Substitutions in an antibody Fv designed against S23 ribosomal protein

The target is S23 ribosomal protein from the Parcubacteria group, or possibly one domain of it.

Target sequence: MNPPPQLQAKNLVPVVIKLKDSYKLWQVLLAILPKTLRYSMGIKIDSLFVEVIEYTSMASFLEKSEKLPYLKVAIRKIDTIKILLMIVWENRGIDDKKYITISESLNEVGKMLGGWSGQLIKSASVKTSA

Starting Fv, numbered sequentially along each chain: VH: EVQLQQSGAELVKPGASVKLSCKASGYTSTNYDMHWVKQRPGRGLEWIGRIFYYLSLTKYNLKFKSKATLTVDKPSSTAYMQLSSLTSEDSAVYYCARLKLKSKVSTFYWGQGTTLTVSS VL: QAVVTQESALTTSPGETVTLTCRSSTGFVDEPMLINWVQEKPRHLFTGLIGGNGGPLPGVPARFSGSLIGNKAALTITGAQTEDEAIYFCALLLLTYLVFGGGTKLTVL

Co-folded model of the target and the binder:
């Protein structure tokens, strides 16, 4: 089954594509988390991850002037995920290699969201005045 | 001049379901959140949930998660709320309110309300 | 879960400045948390007054302004008029989530 035309990969913004890949990696990690972390921290991280995807996807379909509030929330949720993953790693929920891999993936997402947000702020500040 | 026209008053029996509608006019189609709100006399306003028009993404108040179902019909610019397993506690006025969020300014356009009476 | 608290009732006189307050149990420090003020007049007439940035929305009289003072959001009516007698709801918008206060009944005598 193919996704709808608007949601096919060629029509997704690069950060949404990166988020899809990061989420796939996260799902692998979630499946191997110890029970003491999976049903507490794991569920929370998964919920935040889904929310980042939702807000970023909403931003991609909104008009330029409407995007920034959603991107700001997405950025904060990514930062929260990174902190929770660090705690999971400190509690031996994932090994060093897995922690570095997911952390680098999410750092790239953060850079993409930050760059997009910065570009929107510049556009709003530069508009011609009468 | 955005107007939200809600469906007419409903009188229904306990245990039934009802589907309320909210049609937008006066604006070109855009990606708005449509919110639904319940008002009972003396009990203020309760947020039921919202639907993001373009993607049909819903978020519900946990209190209403099993009671309300939000949908949209994009061609007609009409939002719907179905309320199931009706009881007397569902008797209220129900509003739709369309959110437009632009540059940190939120604007809500309210419908006129639909009165629902659930009588035994 | 956020709980939004407002005064239940306030009384003012024509020409006076009145301030309605709104407090959230979770505070107002986390952007993009937007404070909305909505006026309810008889026959369920709802009008949005303020949508986050402090200035009145288009079509709303200039006497209405919103602010964040310390840990409370405020709606100020500078030079209240008799037609301002209404119920005023504070609503906390967290993008996709909305929490209403109990409403303040403003009487203008």
């Amino acid at each position: 089954m193919n996704p709808p035309p608007q949601l096919q990969a060629k029509n997704l913004v690069p950060v949404v594509i990166k988020l899809k890949d990061s989420y796939k990696l996260w799902q692998v990690l979630l499946a191997i988390l110890p029970k003491t972390l999976r049903y507490s921290m794991g569920i929370k991280i998964d919920s935040l991850f889904v929310e980042v995807i939702e807000y970023t996807s909403m931003a991609s379909f909104l008009e330029k002037s409407e995007k920034l509030p959603y991107l700001k929330v997405a950025i904060r949720k990514i930062d929260t995920i990174k902190i929770l993953l660090m705690i999971v790693w400190e509690n031996r929920g994932i090994d060093d290699k897995k922690y570095i891999t997911i952390s680098e993936s999410l750092n790239e997402v953060g850079k993409m969201l930050g760059g997009w947000s910065g570009q929107l702020i510049k556009s709003a500040s530069v508009k011609t005045s009468a | 001049e955005v107007q939200l026209q809600q469906s007419g008053a409903e009188l229904v029996k306990p245990g039934a379901s009802v589907k309320l509608s909210c049609k937008a006019s006066g604006y070109t189609s855009t990606n708005y959140d449509m919110h639904w709100v319940k008002q009972r006399p003396g009990r203020g306003l309760e947020w039921i949930g919202r639907i993001f028009y373009y993607l049909s993404l819903t978020k519900y108040n946990l209190k209403f998660k099993s009671k309300a179902t939000l949908t949209v019909d994009k061609p007609s610019s009409t939002a719907y709320m179905q309320l199931s397993s009706l009881t007397s506690e569902d008797s209220a006025v129900y509003y739709c309110a369309r959110l437009k969020l632009k540059s940190k300014v939120s604007t809500f356009y309210w419908g006129q309300g639909t009165t629902l009476t659930v009588s035994s | 879960q956020a709980v939004v608290t407002q005064e239940s009732a306030l009384t003012t006189s024509p020409g006076e400045t009145v301030t309605l307050t709104c407090r959230s149990s979770t505070g107002f420090v986390d952007e993009p948390m937007l404070i909305n003020w909505v006026q309810e007049k008889p026959r369920h007439l709802f009008t949005g007054l303020i949508g986050g940035n402090g200035g009145p929305l288009p079509g709303v009289p200039a006497r209405f302004s919103g602010s964040l003072i310390g840990n409370k959001a405020a709606l100020t009516i500078t030079g209240a008029q008799t037609e301002d007698e209404a119920i005023y709801f504070c609503a906390l918008l967290l993008l996709t989530y909305l929490v209403f206060g109990g409403g303040t009944k403003l009487t203008v005598l």

All structures and binding outcomes described here are computed predictions, and none comes from an experiment.

The first step pairs heavy T30D with heavy D33A in CDR-H1, and the variant ranks worse than the starting design. Heavy Thr30 has no consistent partner on the target, while heavy Asp33 grazes target Met58 and Tyr70. The variant cannot be placed reliably, so contacts do not reveal which substitution is responsible. The starting design remains the parent sequence, on which the next step builds.

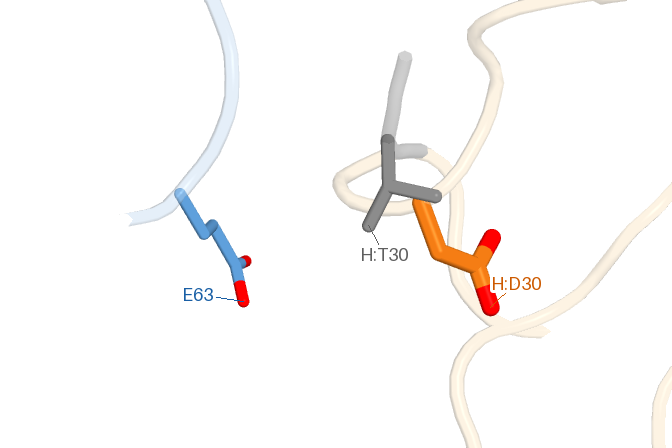
Heavy T30D near target Glu63, with the variant overlaid on the earlier pose, the old side chain in gray, the new one in orange and the target in blue. Each close-up shows one of several predicted models, with close polar atoms joined by dashes; a bond that most other predictions lack is treated as absent in the text.

Heavy S103M, in CDR-H3, is predicted to strengthen binding. The serine only brushes target Ser65, whereas methionine lies against target Leu68, Pro69 and Lys72. A longer, flexible, nonpolar side chain probably covers a helical surface that serine cannot reach. This variant becomes the parent sequence.

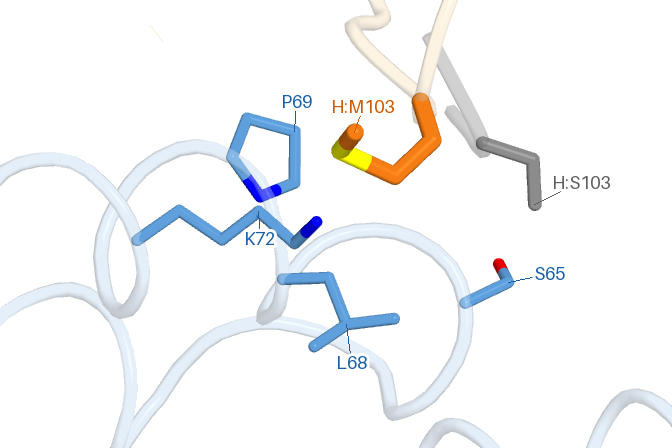
Heavy S103M with target Ser65, Leu68, Pro69 and Lys72.

Next door, heavy K102R is predicted to be harmless, ranking about level with the parent sequence. Lysine rests against target Ser65, and arginine skims that residue and target Pro69. The charge is preserved and neither side chain forms a salt bridge, which may explain the indifference. The substitution is not adopted at this step.

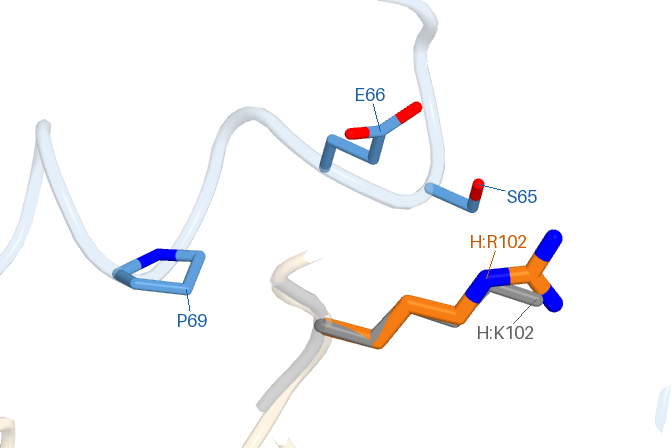
Heavy K102R with target Ser65, Glu66 and Pro69.

Combining heavy Y54A in CDR-H2 with heavy K102R is computed to be favorable. Heavy Tyr54 hydrogen-bonds to target Gln6 and leans on target Phe61; alanine gives up the bond but still meets the ring. Heavy Arg102 contacts target Ser65, as the lysine does. Since K102R alone is neutral, the gain probably comes from Y54A or from the pairing. A small side chain may fit more easily beside target Phe61, though the contacts alone do not explain the gain. Both substitutions are carried forward.

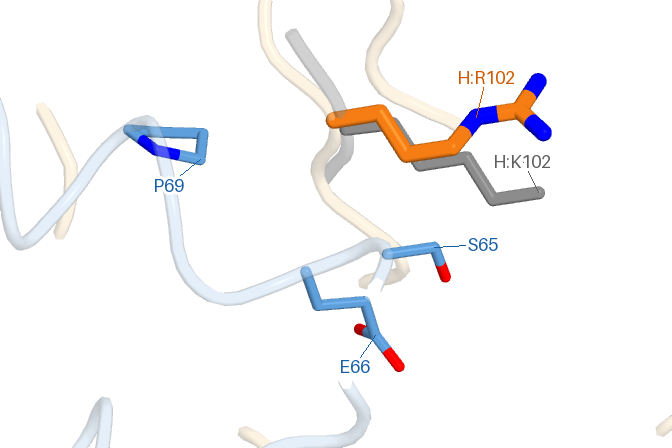
Heavy K102R, one of the paired substitutions, with target Ser65, Glu66 and Pro69.

For heavy R98F with heavy M103W, both in CDR-H3, the predicted effect is negative. Heavy Arg98 has a marginal contact with target Glu66, which phenylalanine loses. Tryptophan meets the same target residues as methionine, Leu68, Pro69 and Lys72, so its bulk finds no new partner. Either the loss of a positive charge near the glutamate or the stiffer ring could be the cost, and neither substitution is kept.

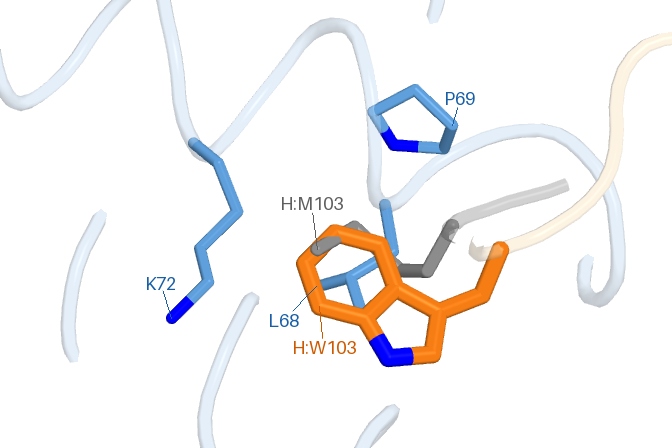
Heavy M103W with target Leu68, Pro69 and Lys72.

Heavy R50K, in CDR-H2, ranks far worse. Heavy Arg50 forms a salt bridge with target Glu54 and lies along target Met58, but with lysine the model finds no dependable arrangement of the complex. Positive charge alone appears insufficient, perhaps because arginine's reach and flat guanidinium group matter too. The arginine stays.

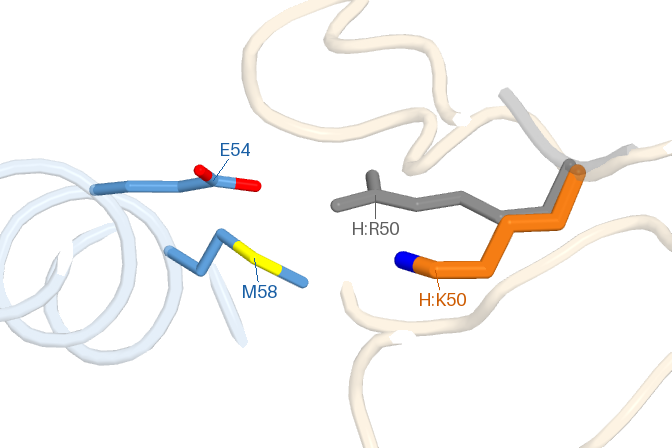
Heavy R50K, overlaid on the earlier pose, with target Glu54 and Met58.

In CDR-L3, light L95D leaves the ranking essentially unchanged. Leucine nestles among target Tyr55, Pro69, Tyr70 and Val73. Aspartate instead makes salt bridges with target Arg76 and Lys77 and a backbone hydrogen bond with target Tyr55. Elsewhere, heavy Leu55 reaches target Met58 and heavy Lys100 forms a salt bridge with target Glu66, while heavy Met103 leaves target Pro69 and light Thr96 leaves target Met58. The gains and losses seem to cancel, and the parent sequence keeps its leucine.

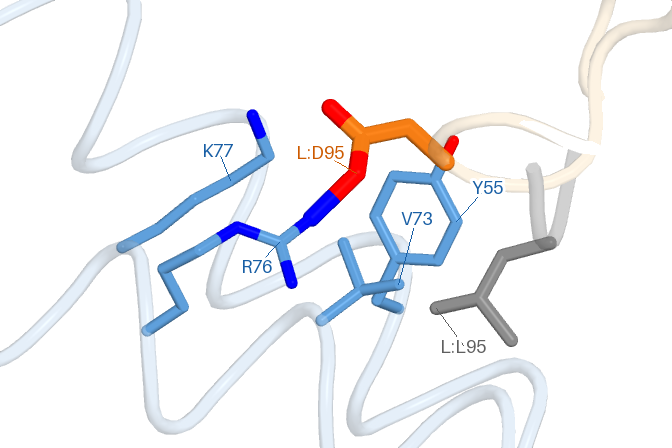
Light L95D with target Tyr55, Val73, Arg76 and Lys77, with the old binder overlaid on the new pose.

Heavy L55N together with light L95N is predicted to be very harmful. In CDR-H2, heavy Leu55 covers target Ser57 and Phe61, whereas asparagine hardly reaches the latter. Light Asn95 trades the leucine's nonpolar contacts for a contact with target Glu51 and a backbone hydrogen bond with target Tyr55. Light Glu31 gains a salt bridge with target Arg76, and light Pro32 loses target Val73. Two hydrophobic side chains are plausibly surrendered for too little in return, although their shares cannot be separated. Both leucines remain.

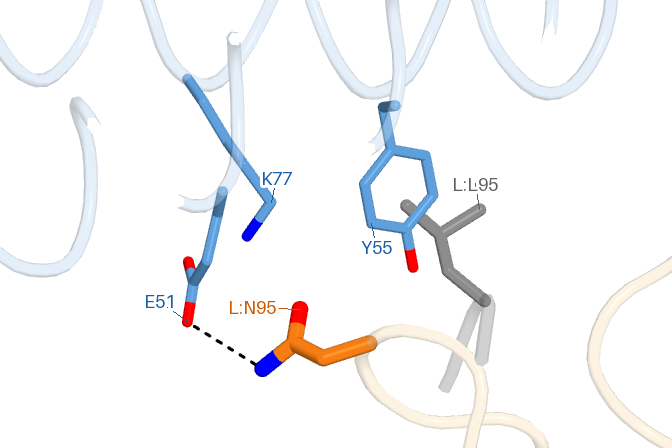
Light L95N with target Glu51, Tyr55 and Lys77, with the old binder overlaid on the new pose.

The next step, heavy N31S in CDR-H1 with heavy K100L in CDR-H3, is computed to be strongly unfavorable. Heavy Asn31 sits against target Phe61 and hydrogen-bonds to its backbone, while the shorter serine only grazes target Leu62 and Glu66. Heavy position 100 stays at the fringe of target Glu66 but no longer offers an opposite charge. Either loss could matter, and the pair is dropped.

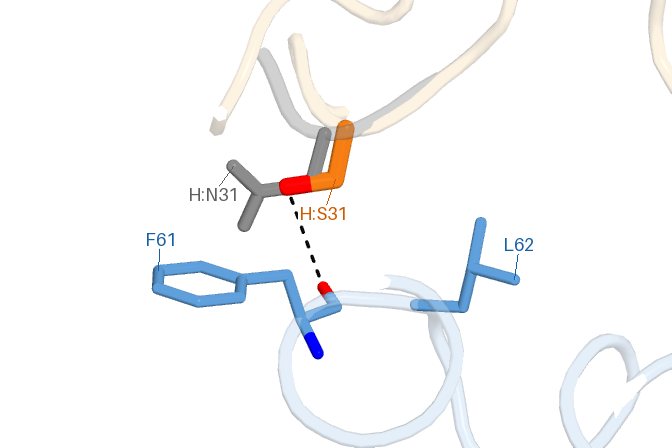
Heavy N31S with target Phe61 and Leu62.

With heavy D33Q and light L95F, the design ranks far worse. The parent sequence has heavy Asp33 at the edge of target Met58 and Tyr70, and light Leu95 in the patch around target Tyr55 and Val73. Both replacements are larger and might crowd the interface, but the variant's placement is too uncertain to show this. Neither is retained.

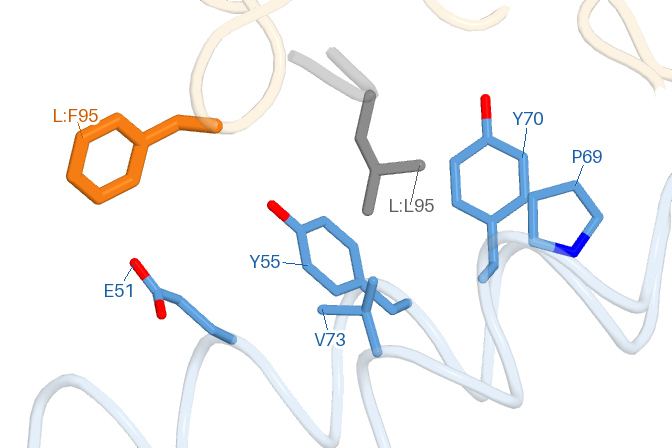
Light L95F, overlaid on the earlier pose, with target Glu51, Tyr55, Pro69, Tyr70 and Val73.

Heavy D33S plus heavy L101T is predicted to weaken binding. In CDR-H3, heavy Leu101 presses against target Pro69 and Tyr70, and heavy Asp33 has its faint contacts. Neither replacement engages the target consistently. The binder also shifts, and heavy Met103 loses target Pro69. Reduced nonpolar coverage is a plausible cause, but the change at heavy position 33 may contribute. The parent sequence stands.

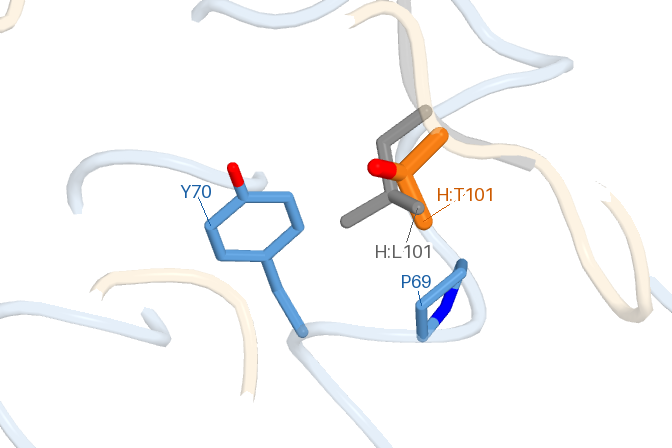
Heavy L101T with target Pro69 and Tyr70.

The predicted effect of heavy R50N is negative. Asparagine loses the arginine's salt bridge with target Glu54 and its contact with target Met58, and heavy Leu55 picking up that methionine does not make up the difference. Along with R50K, this suggests a preference for arginine itself, which is kept. The contacts do not explain why lysine fares worse than asparagine.

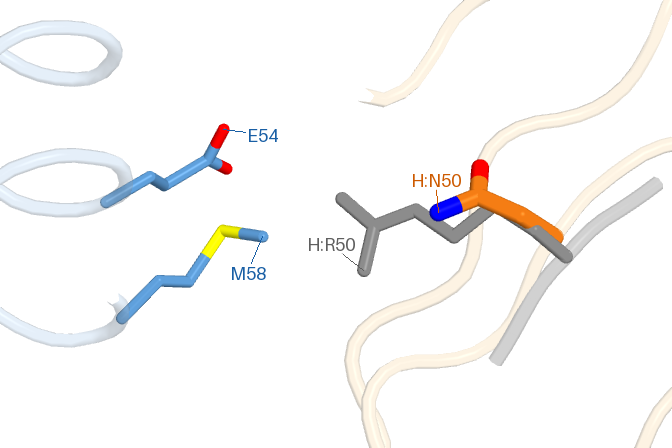
Heavy R50N with target Glu54 and Met58.

Heavy L57F in CDR-H2, made with light T96D in CDR-L3, is predicted to be helpful. Phenylalanine keeps the leucine's contacts with target Glu54 and Met58 and adds target Ser57. Light Thr96 touches target Met58, whereas aspartate lies against target Tyr55 and hydrogen-bonds to it. Broader coverage of the helix and the polar bond may each contribute, as neither substitution is tested alone. Both enter the parent sequence.

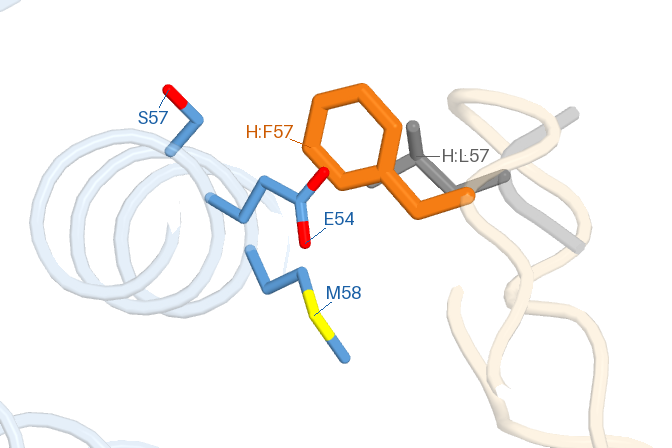
Heavy L57F with target Glu54, Ser57 and Met58.

Heavy F57Y with heavy L101I is predicted to weaken binding greatly. Tyrosine holds on to target Glu54 and Met58 but loses target Ser57, and isoleucine keeps target Pro69 but loses target Tyr70. An added hydroxyl and a moved branch are modest changes, so at least one of these sites seems to demand a close fit. Both substitutions are set aside.

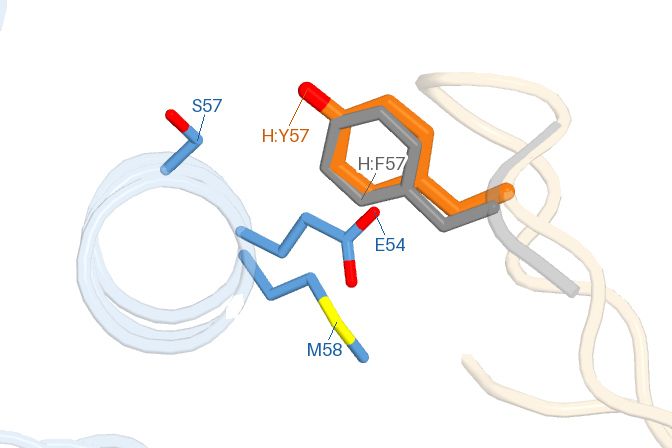
Heavy F57Y with target Glu54, Ser57 and Met58.

Heavy F52D, in CDR-H2, is computed to be highly unfavorable. Heavy Phe52 fits against target Met58, Phe61 and Leu62, and with aspartate there is no trustworthy model of the complex. A short, charged side chain is probably a poor match for this hydrophobic cluster, where it would shed water without finding a partner. The phenylalanine stays.

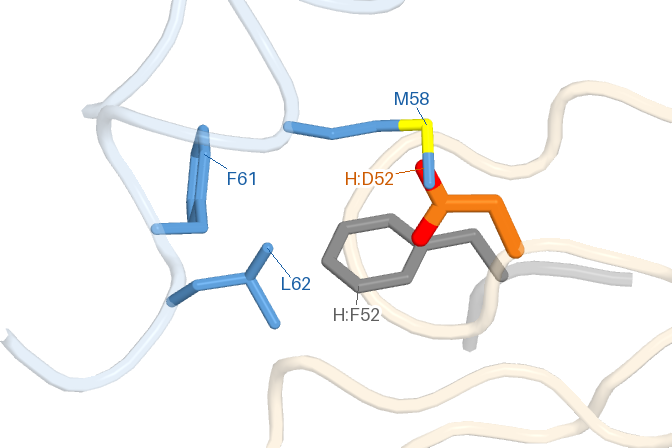
Heavy F52D, overlaid on the earlier pose, with target Met58, Phe61 and Leu62.

The best design overall carries heavy Y54A, L57F, K102R and S103M, along with light T96D. It ranks far better than the starting design, and its interface is predicted with confidence.

Final sequence: VH: EVQLQQSGAELVKPGASVKLSCKASGYTSTNYDMHWVKQRPGRGLEWIGRIFYALSFTKYNLKFKSKATLTVDKPSSTAYMQLSSLTSEDSAVYYCARLKLRMKVSTFYWGQGTTLTVSS VL: QAVVTQESALTTSPGETVTLTCRSSTGFVDEPMLINWVQEKPRHLFTGLIGGNGGPLPGVPARFSGSLIGNKAALTITGAQTEDEAIYFCALLLLDYLVFGGGTKLTVL

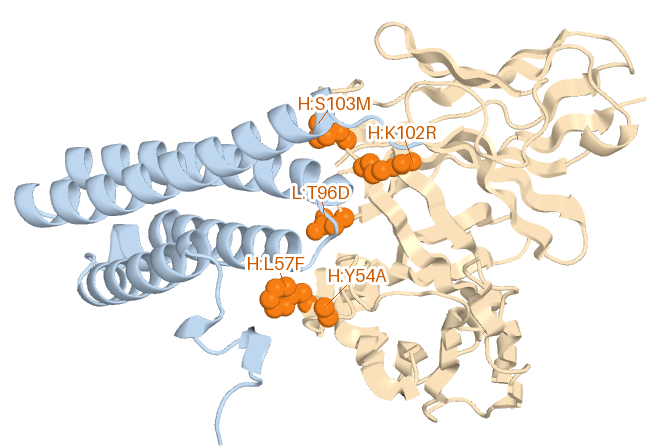
The whole final complex, with the target in pale blue, the binder in pale orange and the side chains that differ from the start as orange spheres.

The predictions favor a binder that covers two largely nonpolar patches. Around target Ser57, Met58, Phe61 and Leu62, that means aromatic heavy Phe52 and Phe57, aliphatic heavy Leu55 and a small residue at heavy position 54. Around target Leu68, Pro69, Tyr70 and Val73, it means flexible heavy Met103 and leucines at heavy 101 and light 95, although aspartate does about as well at light 95, apparently by reaching target Arg76 and Lys77.

Among polar residues, the favored design has hydrogen bonds from heavy Asn31 to the backbone of target Phe61, from heavy Asp33 to target Tyr70 and from light Asp96 to target Tyr55. Heavy position 102 accepts lysine or arginine. Heavy position 50 prefers arginine, even though the final model shows it against target Met58 without the earlier salt bridge.

The predictions argue most directly against replacing heavy Arg50 or putting an acid in place of heavy Phe52. With less certainty, because the evidence comes from paired substitutions, they also discourage changing heavy Asn31 or Asp33, swapping interface leucines for neutral polar residues, and enlarging or reshaping heavy Phe57, Leu101 and Met103.